# Varying a minibinder against a Nocardia GAF domain-containing protein

Our target was a GAF domain-containing protein from Nocardia.

Target sequence: MGIDYSIPCRRLLTEVAASRVTVRLVDESGFPELVTEQCAAGVPSMRTASRINPADFPTYRHLVETGELLVQSDTRTDPIRPPRSLIDELRVYAQILAPIRHRGEVVGTLSVHFQDHPRQFSDADVAAVRGCRDHIESTLAR

Starting binder: SESDLTEDELIRFMRALKFRYGLEMLHLSGSTDPAERREIERRARATVDRYERLRRELERQRA

In silico complex, binder last:
């Protein structure tokens, strides 16, 4: 029986009015595999997009090197650049990324996407994302 | 200590270290500053060394 993150991710999606919430966990090859995705109505799934190599992107490097959340109010101008296709193809103009950790090592990512508009995130928005990340981390400690 | 980790934890960390190494190699490929390059190479070597220690411990537990 696999761990199902759909419920906490759907709750987060609604709470912050996100376009998409994803969980990626690093697979056997060292690739962050998409294991959970929740999309708002009308928002296309990333499962139909070409497989993204996250190692080529400063956003993923930031998460792994710092172990801290990355809050991007406007992805188009942020100096820590997300994948070009995230902006150009998926129109994700704001996002919050959180590392998923186990005993201090980053083993995955929680991504919260906001399409079409930049966004000023409140402390409550950031706390909601952190809470979801902490919940997922607690399931890995078992 | 690696001996405190379960087999599942060892496998999980080895996967995470492969990901970290990939990020380190991509970062290195785009770096032109010699000091930055030396630091990235140091981190990549430490990543490989840690991966190998976990691999050896996994083999020891399975023996």
């Amino acid at each position: 029986m696999g761990i199902d993150y759909s419920i906490p991710c759907r709750r987060l999606l609604t709470e912050v009015a996100a376009s998409r919430v994803t969980v990626r966990l690093v697979d056997e090859s060292g690739f962050p595999e998409l294991v959970t995705e929740q999309c708002a109505a009308g928002v296309p799934s990333m499962r139909t997009a070409s497989r993204i190599n996250p190692a080529d992107f400063p956003t993923y490097r930031h998460l792994v090197e710092t172990g801290e959340l990355l809050v991007q109010s406007d992805t188009r101008t942020d100096p820590i650049r997300p994948p070009r296709s995230l902006i150009d193809e998926l129109r994700v103009y704001a996002q919050i990324l959180a590392p998923i950790r186990h005993r201090g090592e980053v083993v995955g990512t929680l991504s919260v996407h906001f399409q079409d508009h930049p966004r000023q995130f409140s402390d409550a928005d950031v706390a909601a994302v952190r809470g979801c990340r902490d919940h997922i981390e607690s399931t890995l400690a078992r | 200590s690696e001996s405190d980790l379960t087999e599942d934890e060892l496998i999980r960390f080895m996967r995470a270290l492969k990901f970290r190494y990939g990020l380190e190699m991509l970062h290195l490929s785009g770096s032109t500053d010699p000091a930055e390059r030396r630091e990235i190479e140091r981190r990549a070597r430490a990543t490989v060394d840690r991966y190998e220690r976990l691999r050896r411990e996994l083999e020891r537990q399975r023996a």

Every structure here, like every gain, loss or tie, was computed rather than measured.

## The binder's helices and their partners

Trial 1 made three mutations in the starting binder: L5->S in the N-terminal loop, L23->F in helix 1 and R50->L in helix 2. It ranked lower than the start, which remained the template, meaning the best design so far. Binder L5 had rested against target R103, L23 against target Y60 and V64, and R50 had formed a salt bridge with target E105. Leucine cannot make that bridge, but the variant had no reliable pose, and we cannot single out one mutation.

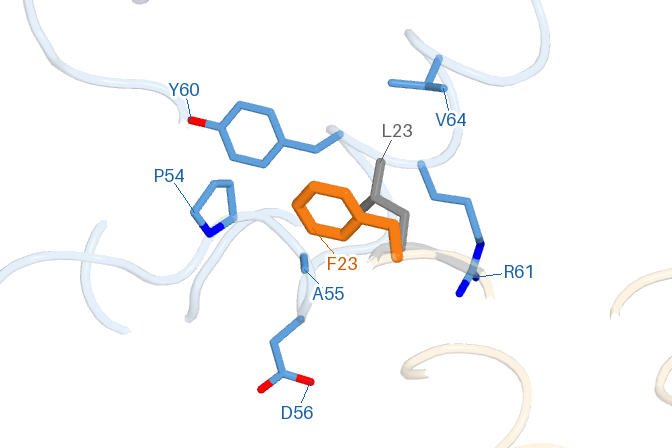
L23->F laid onto the template's pose near target Y60 and V64, with the old side chain gray, the new one orange and target residues blue. The close-ups each come from a single predicted structure, whose polar contacts are dashed; some don't hold up in repeat predictions, and the text doesn't count them.

Trial 2 combined R15->Y, L17->I and F19->Y, all in helix 1, and came out behind in the prediction. In the template, R15 lay along target V26, D27 and E28, L17 grazed target E105, and F19 sat among target V26, P32, Y60 and V64. That last patch is largely hydrophobic and might resist an added hydroxyl, though the variant's placement was too uncertain to tell.

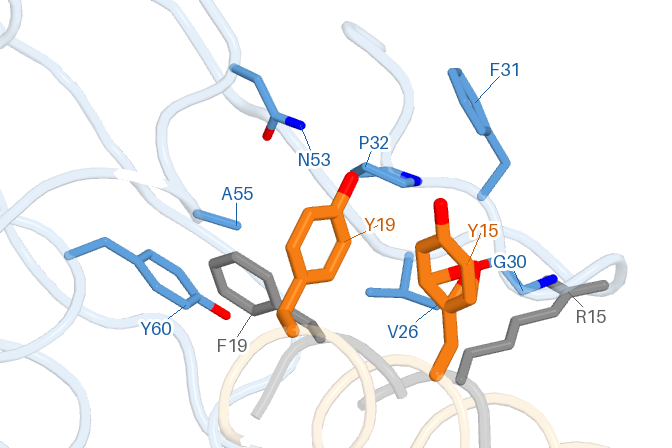
F19->Y and R15->Y, with target V26, P32 and Y60.

With E9->L, R15->L and L26->M, trial 3 ranked lower and gave no trustworthy pose. Binder E9, early in helix 1, had made a hydrogen bond to target H102 and a salt bridge with target R103, neither of which a leucine side chain can supply. Yet the template's R15 contacts, and its L26 contact with target A55, were also at stake.

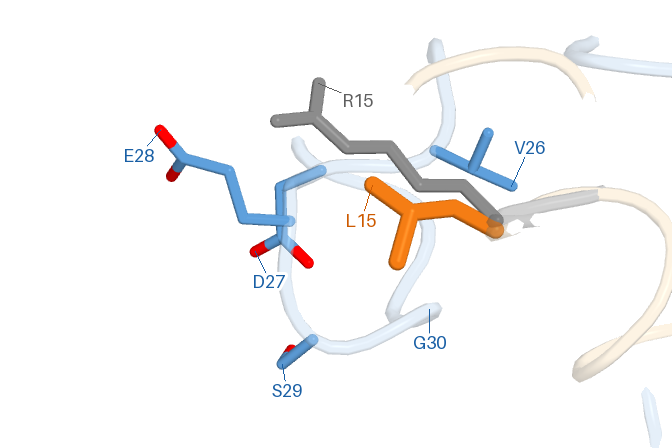
R15->L beside target V26, D27 and E28.

Trial 4 brought E9->Q, F19->Y and L23->T, and was expected to be a weaker binder. Glutamine removed the charge facing target R103, while the other mutations put hydroxyls on side chains that had met target Y60 and V64. Either change could be costly, but the new contacts could not be established.

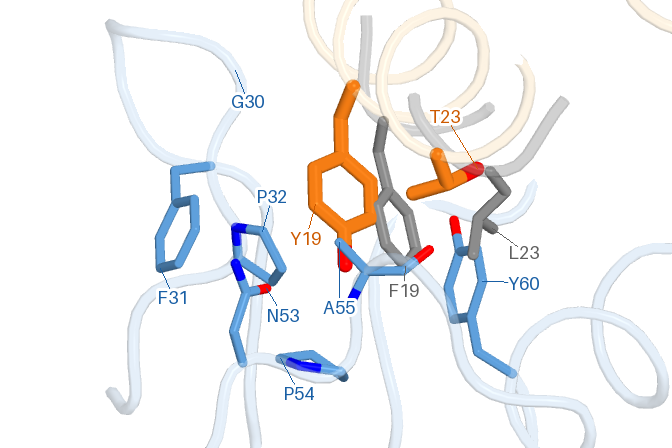
F19->Y and L23->T, with target P32, A55 and Y60.

Trial 5, with R15->K, K18->A and L23->K, also ranked lower, without a dependable pose. Binder K18, midway along helix 1, had hydrogen-bonded to the backbone of target E28. Alanine removed that donor, and lysine at position 23 brought a charge to a nonpolar contact; both are plausible, unproven causes.

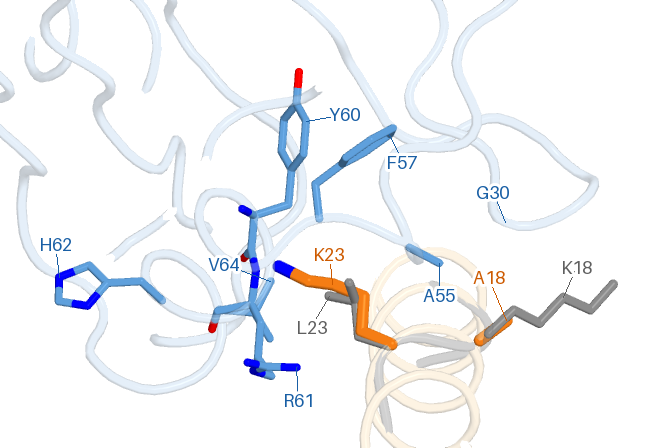
L23->K and K18->A laid onto the template's pose, with target G30, Y60 and V64.

## Around target V26 and V107

Trial 6 made a single mutation, R12->Y, and came out behind in the prediction. From helix 1, binder R12 had lain against target H102, V107 and L140. Perhaps a rigid ring fitted there less easily than a flexible chain, although the variant could not be placed with confidence.

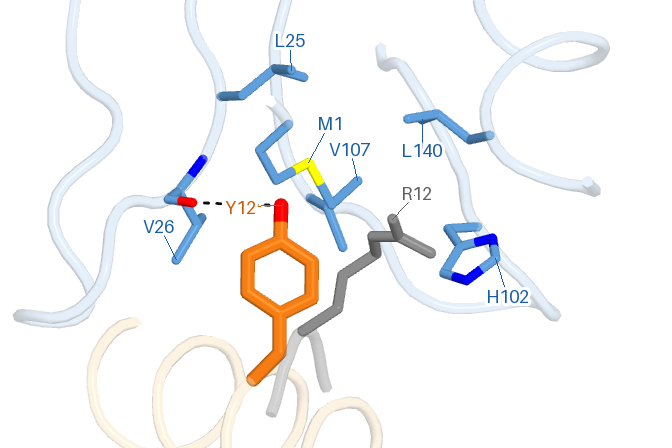
R12->Y near target H102, V107 and L140.

A16->M, in trial 7, ranked lower as well. Binder A16, one helical turn further on, had set its methyl group against target V107. No reliable pose emerged, so crowding is only an inference, but such a close approach would leave little room for methionine.

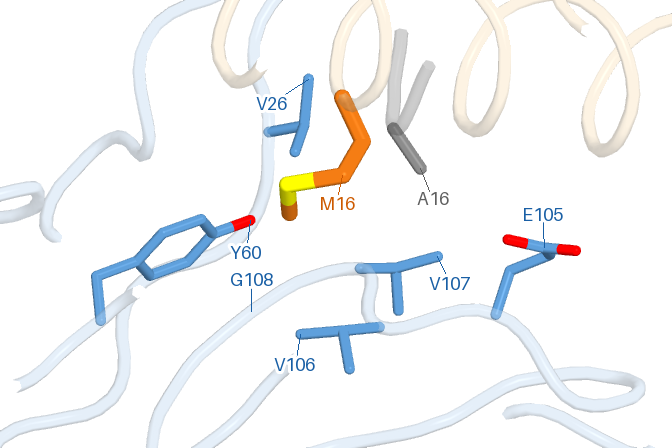
A16->M with target V26, V106 and V107.

Trial 8 made R15->Y alone, ranked far higher and became the template. Binder Y15 lay along target V26, D27 and E28, just as arginine had. Elsewhere, binder F13 gained contact with target V107, and binder R12 stopped packing against target H102. These modest shifts do not explain so large a gain. Recall that trial 2 contained this same mutation, which suggests that L17->I, F19->Y or both had cancelled its benefit.

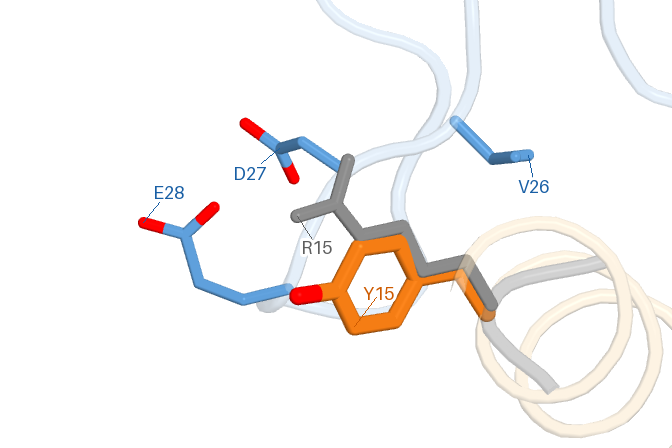
R15->Y alongside target V26, D27 and E28.

On that template, trial 9 introduced R12->L and ranked about level, so it was not kept. Leucine preserved the contact with target V107 but gave up arginine's hydrogen bond to target H102. Binder L23 and L26 also lost touch with target A55 and D56, respectively. Apparently none of these lost contacts was essential.

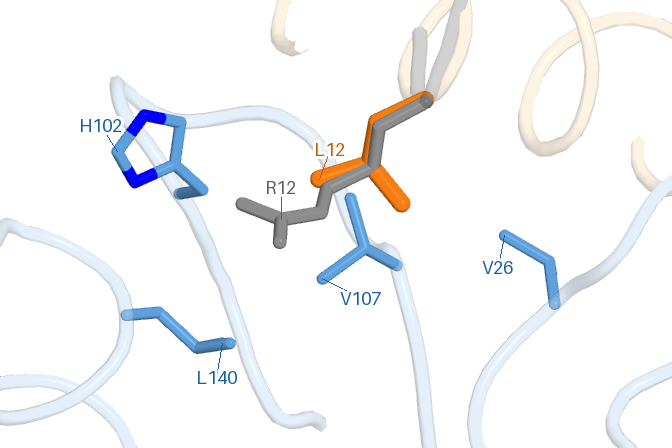
R12->L near target H102 and V107.

## Along the binding face of helix 1

Trial 10 combined E9->L, A16->H and L23->W, and came out far behind in the prediction. The binder adopted a different pose. Its L9 found no steady partner, H16 left target V107 and only brushed target S29, G30 and A55, and W23 met target V26, D27 and E28 instead of A55, Y60 and V64. Added bulk and a lost salt bridge may together have disfavored the original arrangement.

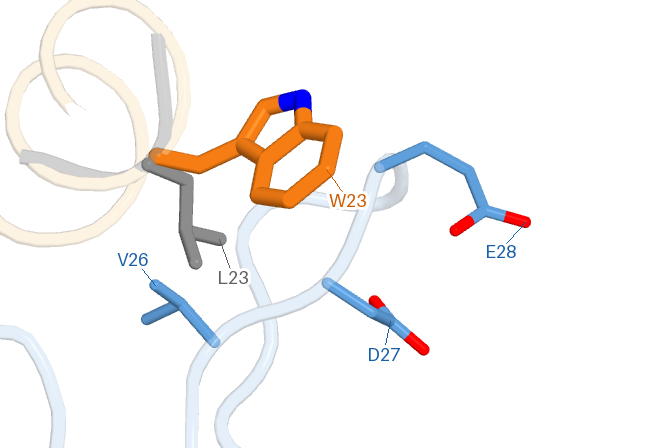
L23->W with target V26, D27 and E28, the old binder laid onto the new pose.

In trial 11, L5->I, K18->R and F19->V gave what was expected to be a far weaker binder. The template's L5 had touched target R103, its K18 target E28 and G30, and its F19 the hydrophobic patch. Valine is much shorter than phenylalanine and less suited to a helix, making it a natural suspect. With the pose unresolved, however, the milder mutations could not be excluded.

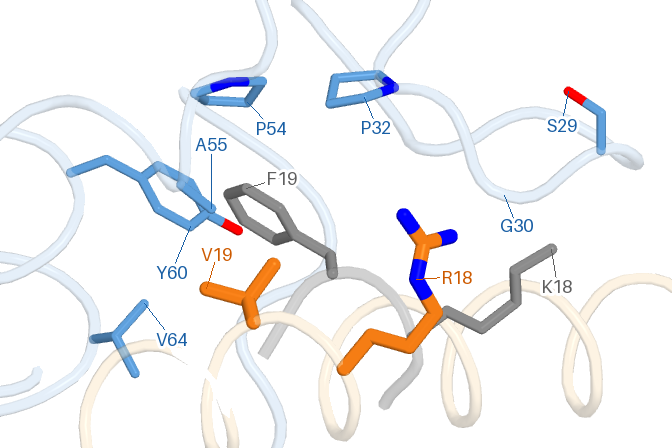
F19->V and K18->R, with target G30, P32, Y60 and V64.

Trial 12 introduced F13->N, L17->H and H27->E, and ranked far lower. Binder F13 had spread across target H102, R103, E105 and V107, while L17 was peripheral and H27 leaned on target R61. Small, polar asparagine would hardly replace that broad ring, but there was no credible pose to test the idea, and all three mutations may have contributed.

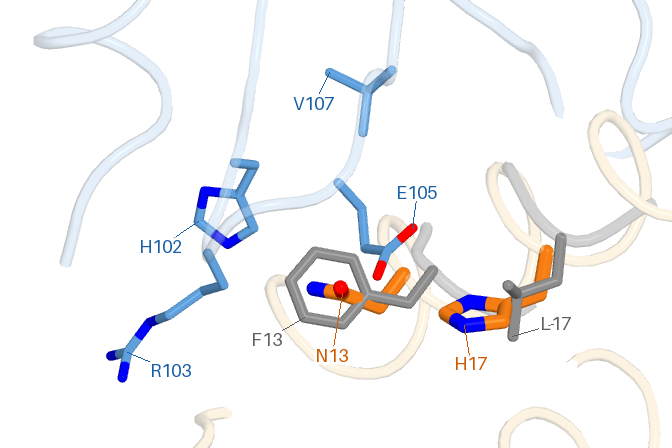
F13->N and L17->H, with target H102, R103, E105 and V107.

Trial 13 combined R12->L, F19->W and L26->G, and came out ahead in the prediction, so all three entered the template. Binder W19 kept phenylalanine's partners, target V26, P32, Y60 and V64, and also reached target V106 and T109. Binder L12 lay against target H102 and V107. Binder G26 only skimmed target A55, where leucine had met both A55 and D56, and binder L23 lost its A55 contact. Since R12->L alone had been neutral, the larger ring is an appealing explanation, though this trial did not isolate it.

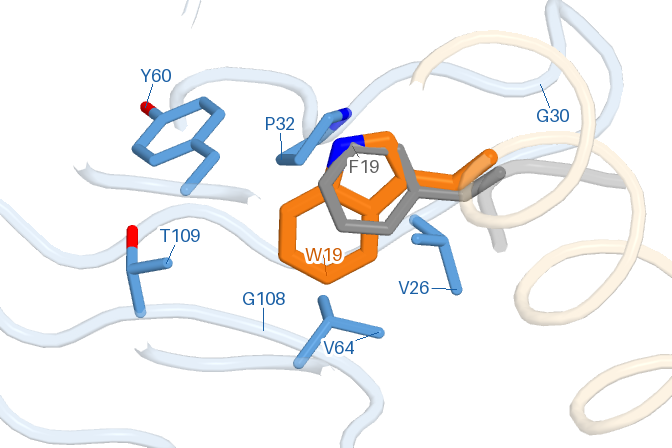
F19->W among target V26, P32, Y60, V64 and T109.

## The middle of the interface and its edges

Trial 14 made W19->M and ranked lower. Methionine still touched target V26 and P32, but no longer Y60, V64, V106 or T109. Binder K18 also lost target G30, while binder L23 regained target A55. This single mutation supports the inference that the patch favored a broad, mostly nonpolar ring able to span it.

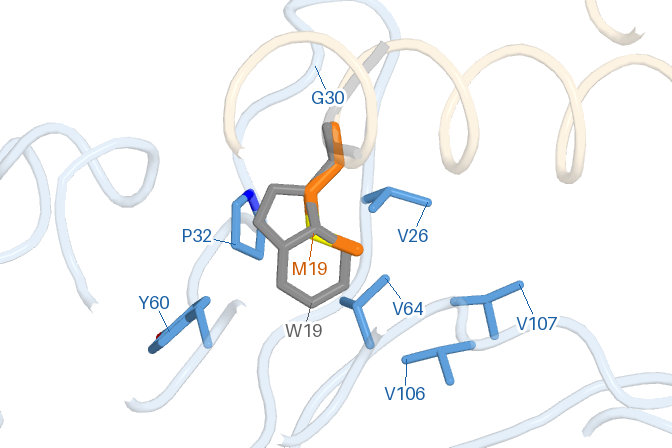
W19->M among target V26, P32, Y60, V64 and V106.

Y15->N, in trial 15, left the ranking essentially unchanged, and tyrosine stayed. Asparagine met the same target residues, V26, D27 and E28, and binder W19 added contacts with target G30 and G108. So position 15 did not need a ring in this template. The gain in trial 8 may have owed more to removing arginine, even though acidic neighbors might seem to suit a positive charge.

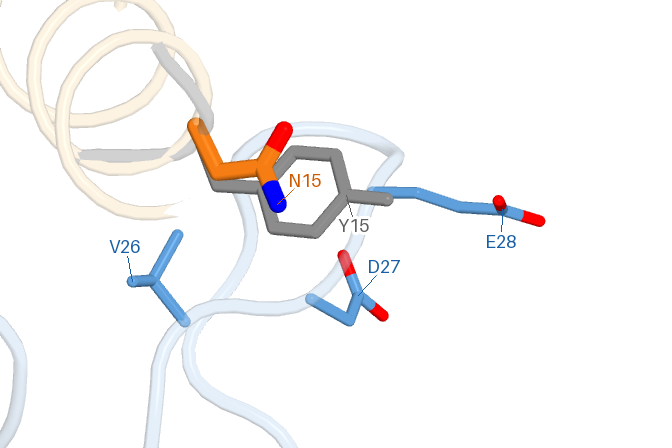
Y15->N alongside target V26, D27 and E28.

Trial 16 put L5->W in the loop and roughly tied with the template, which was retained. Tryptophan rested on target R103 as leucine had, finding no new partner for its extra surface. Binder W19 gained target G108, but binder E9 lost its hydrogen bond to target H102, and binder F13 lost target H102 and V107.

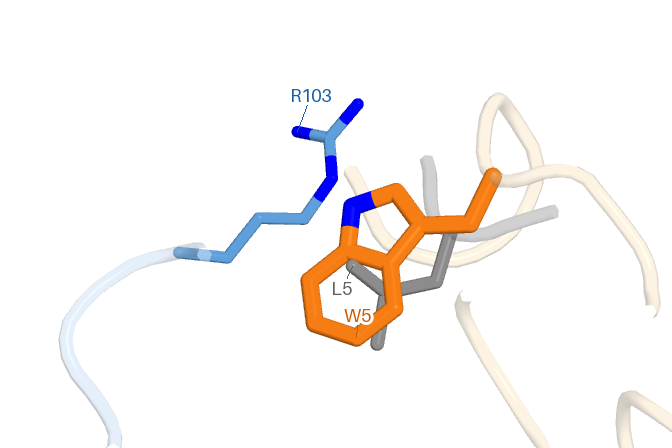
L5->W beside target R103.

Trial 17 made G26->A, late in helix 1, and came out about even in the prediction, so glycine stayed. Where glycine had skimmed target A55, alanine touched target D56, and binder L23 regained target A55. Alanine generally suits a helix better, but neither that nor the added contacts brought a clear advantage.

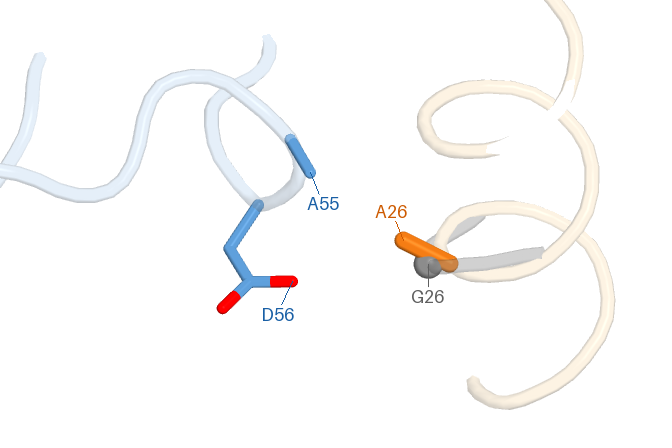
G26->A near target A55 and D56.

## The interface as a whole

The best design overall came from trial 13. It carried R12->L, R15->Y, F19->W and L26->G, had a confidently predicted interface, and ranked far higher than the start.

Its sequence: SESDLTEDELILFMYALKWRYGLEMGHLSGSTDPAERREIERRARATVDRYERLRRELERQRA

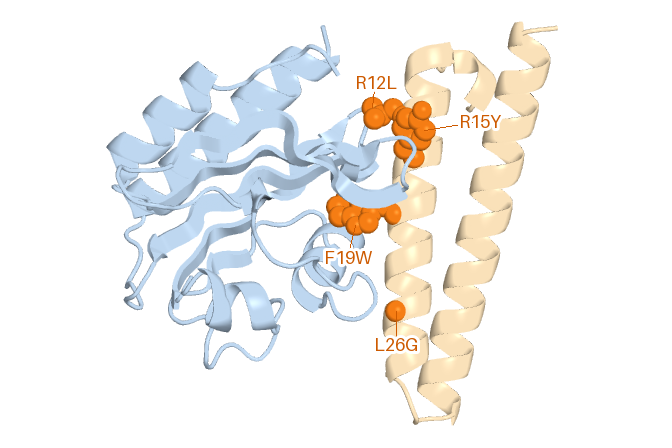
The final complex, with the target pale blue, the binder pale orange and side chains that differ from the start as orange spheres.

So what did this target want from a binder? The predictions favored an interface carried by helix 1, with a large aromatic at binder position 19, preferably tryptophan, spanning target V26, P32, Y60 and V64. At position 15 they favored an uncharged residue: tyrosine far outranked arginine, and asparagine did about as well as tyrosine.

Around that center, the best design kept aromatic F13 and small A16 against target V107, and nonpolar L23 against target Y60 and V64. Binder K18 and R20 hydrogen-bonded to the target backbone, while binder E9, R43 and R50 formed salt bridges with target R103, E65 and E105, respectively. Of these binder residues, only A16 was mutated alone, so the individual worth of the others remained uncertain. Binder positions 5 and 26 tolerated changes in size, and position 12 accepted leucine or arginine.

The predictions argued against arginine at binder position 15, tyrosine at 12, and methionine at 16 or 19. More tentatively, because these came with other mutations, they also disfavored valine or tyrosine at 19 and the replacement of E9, F13 or L23.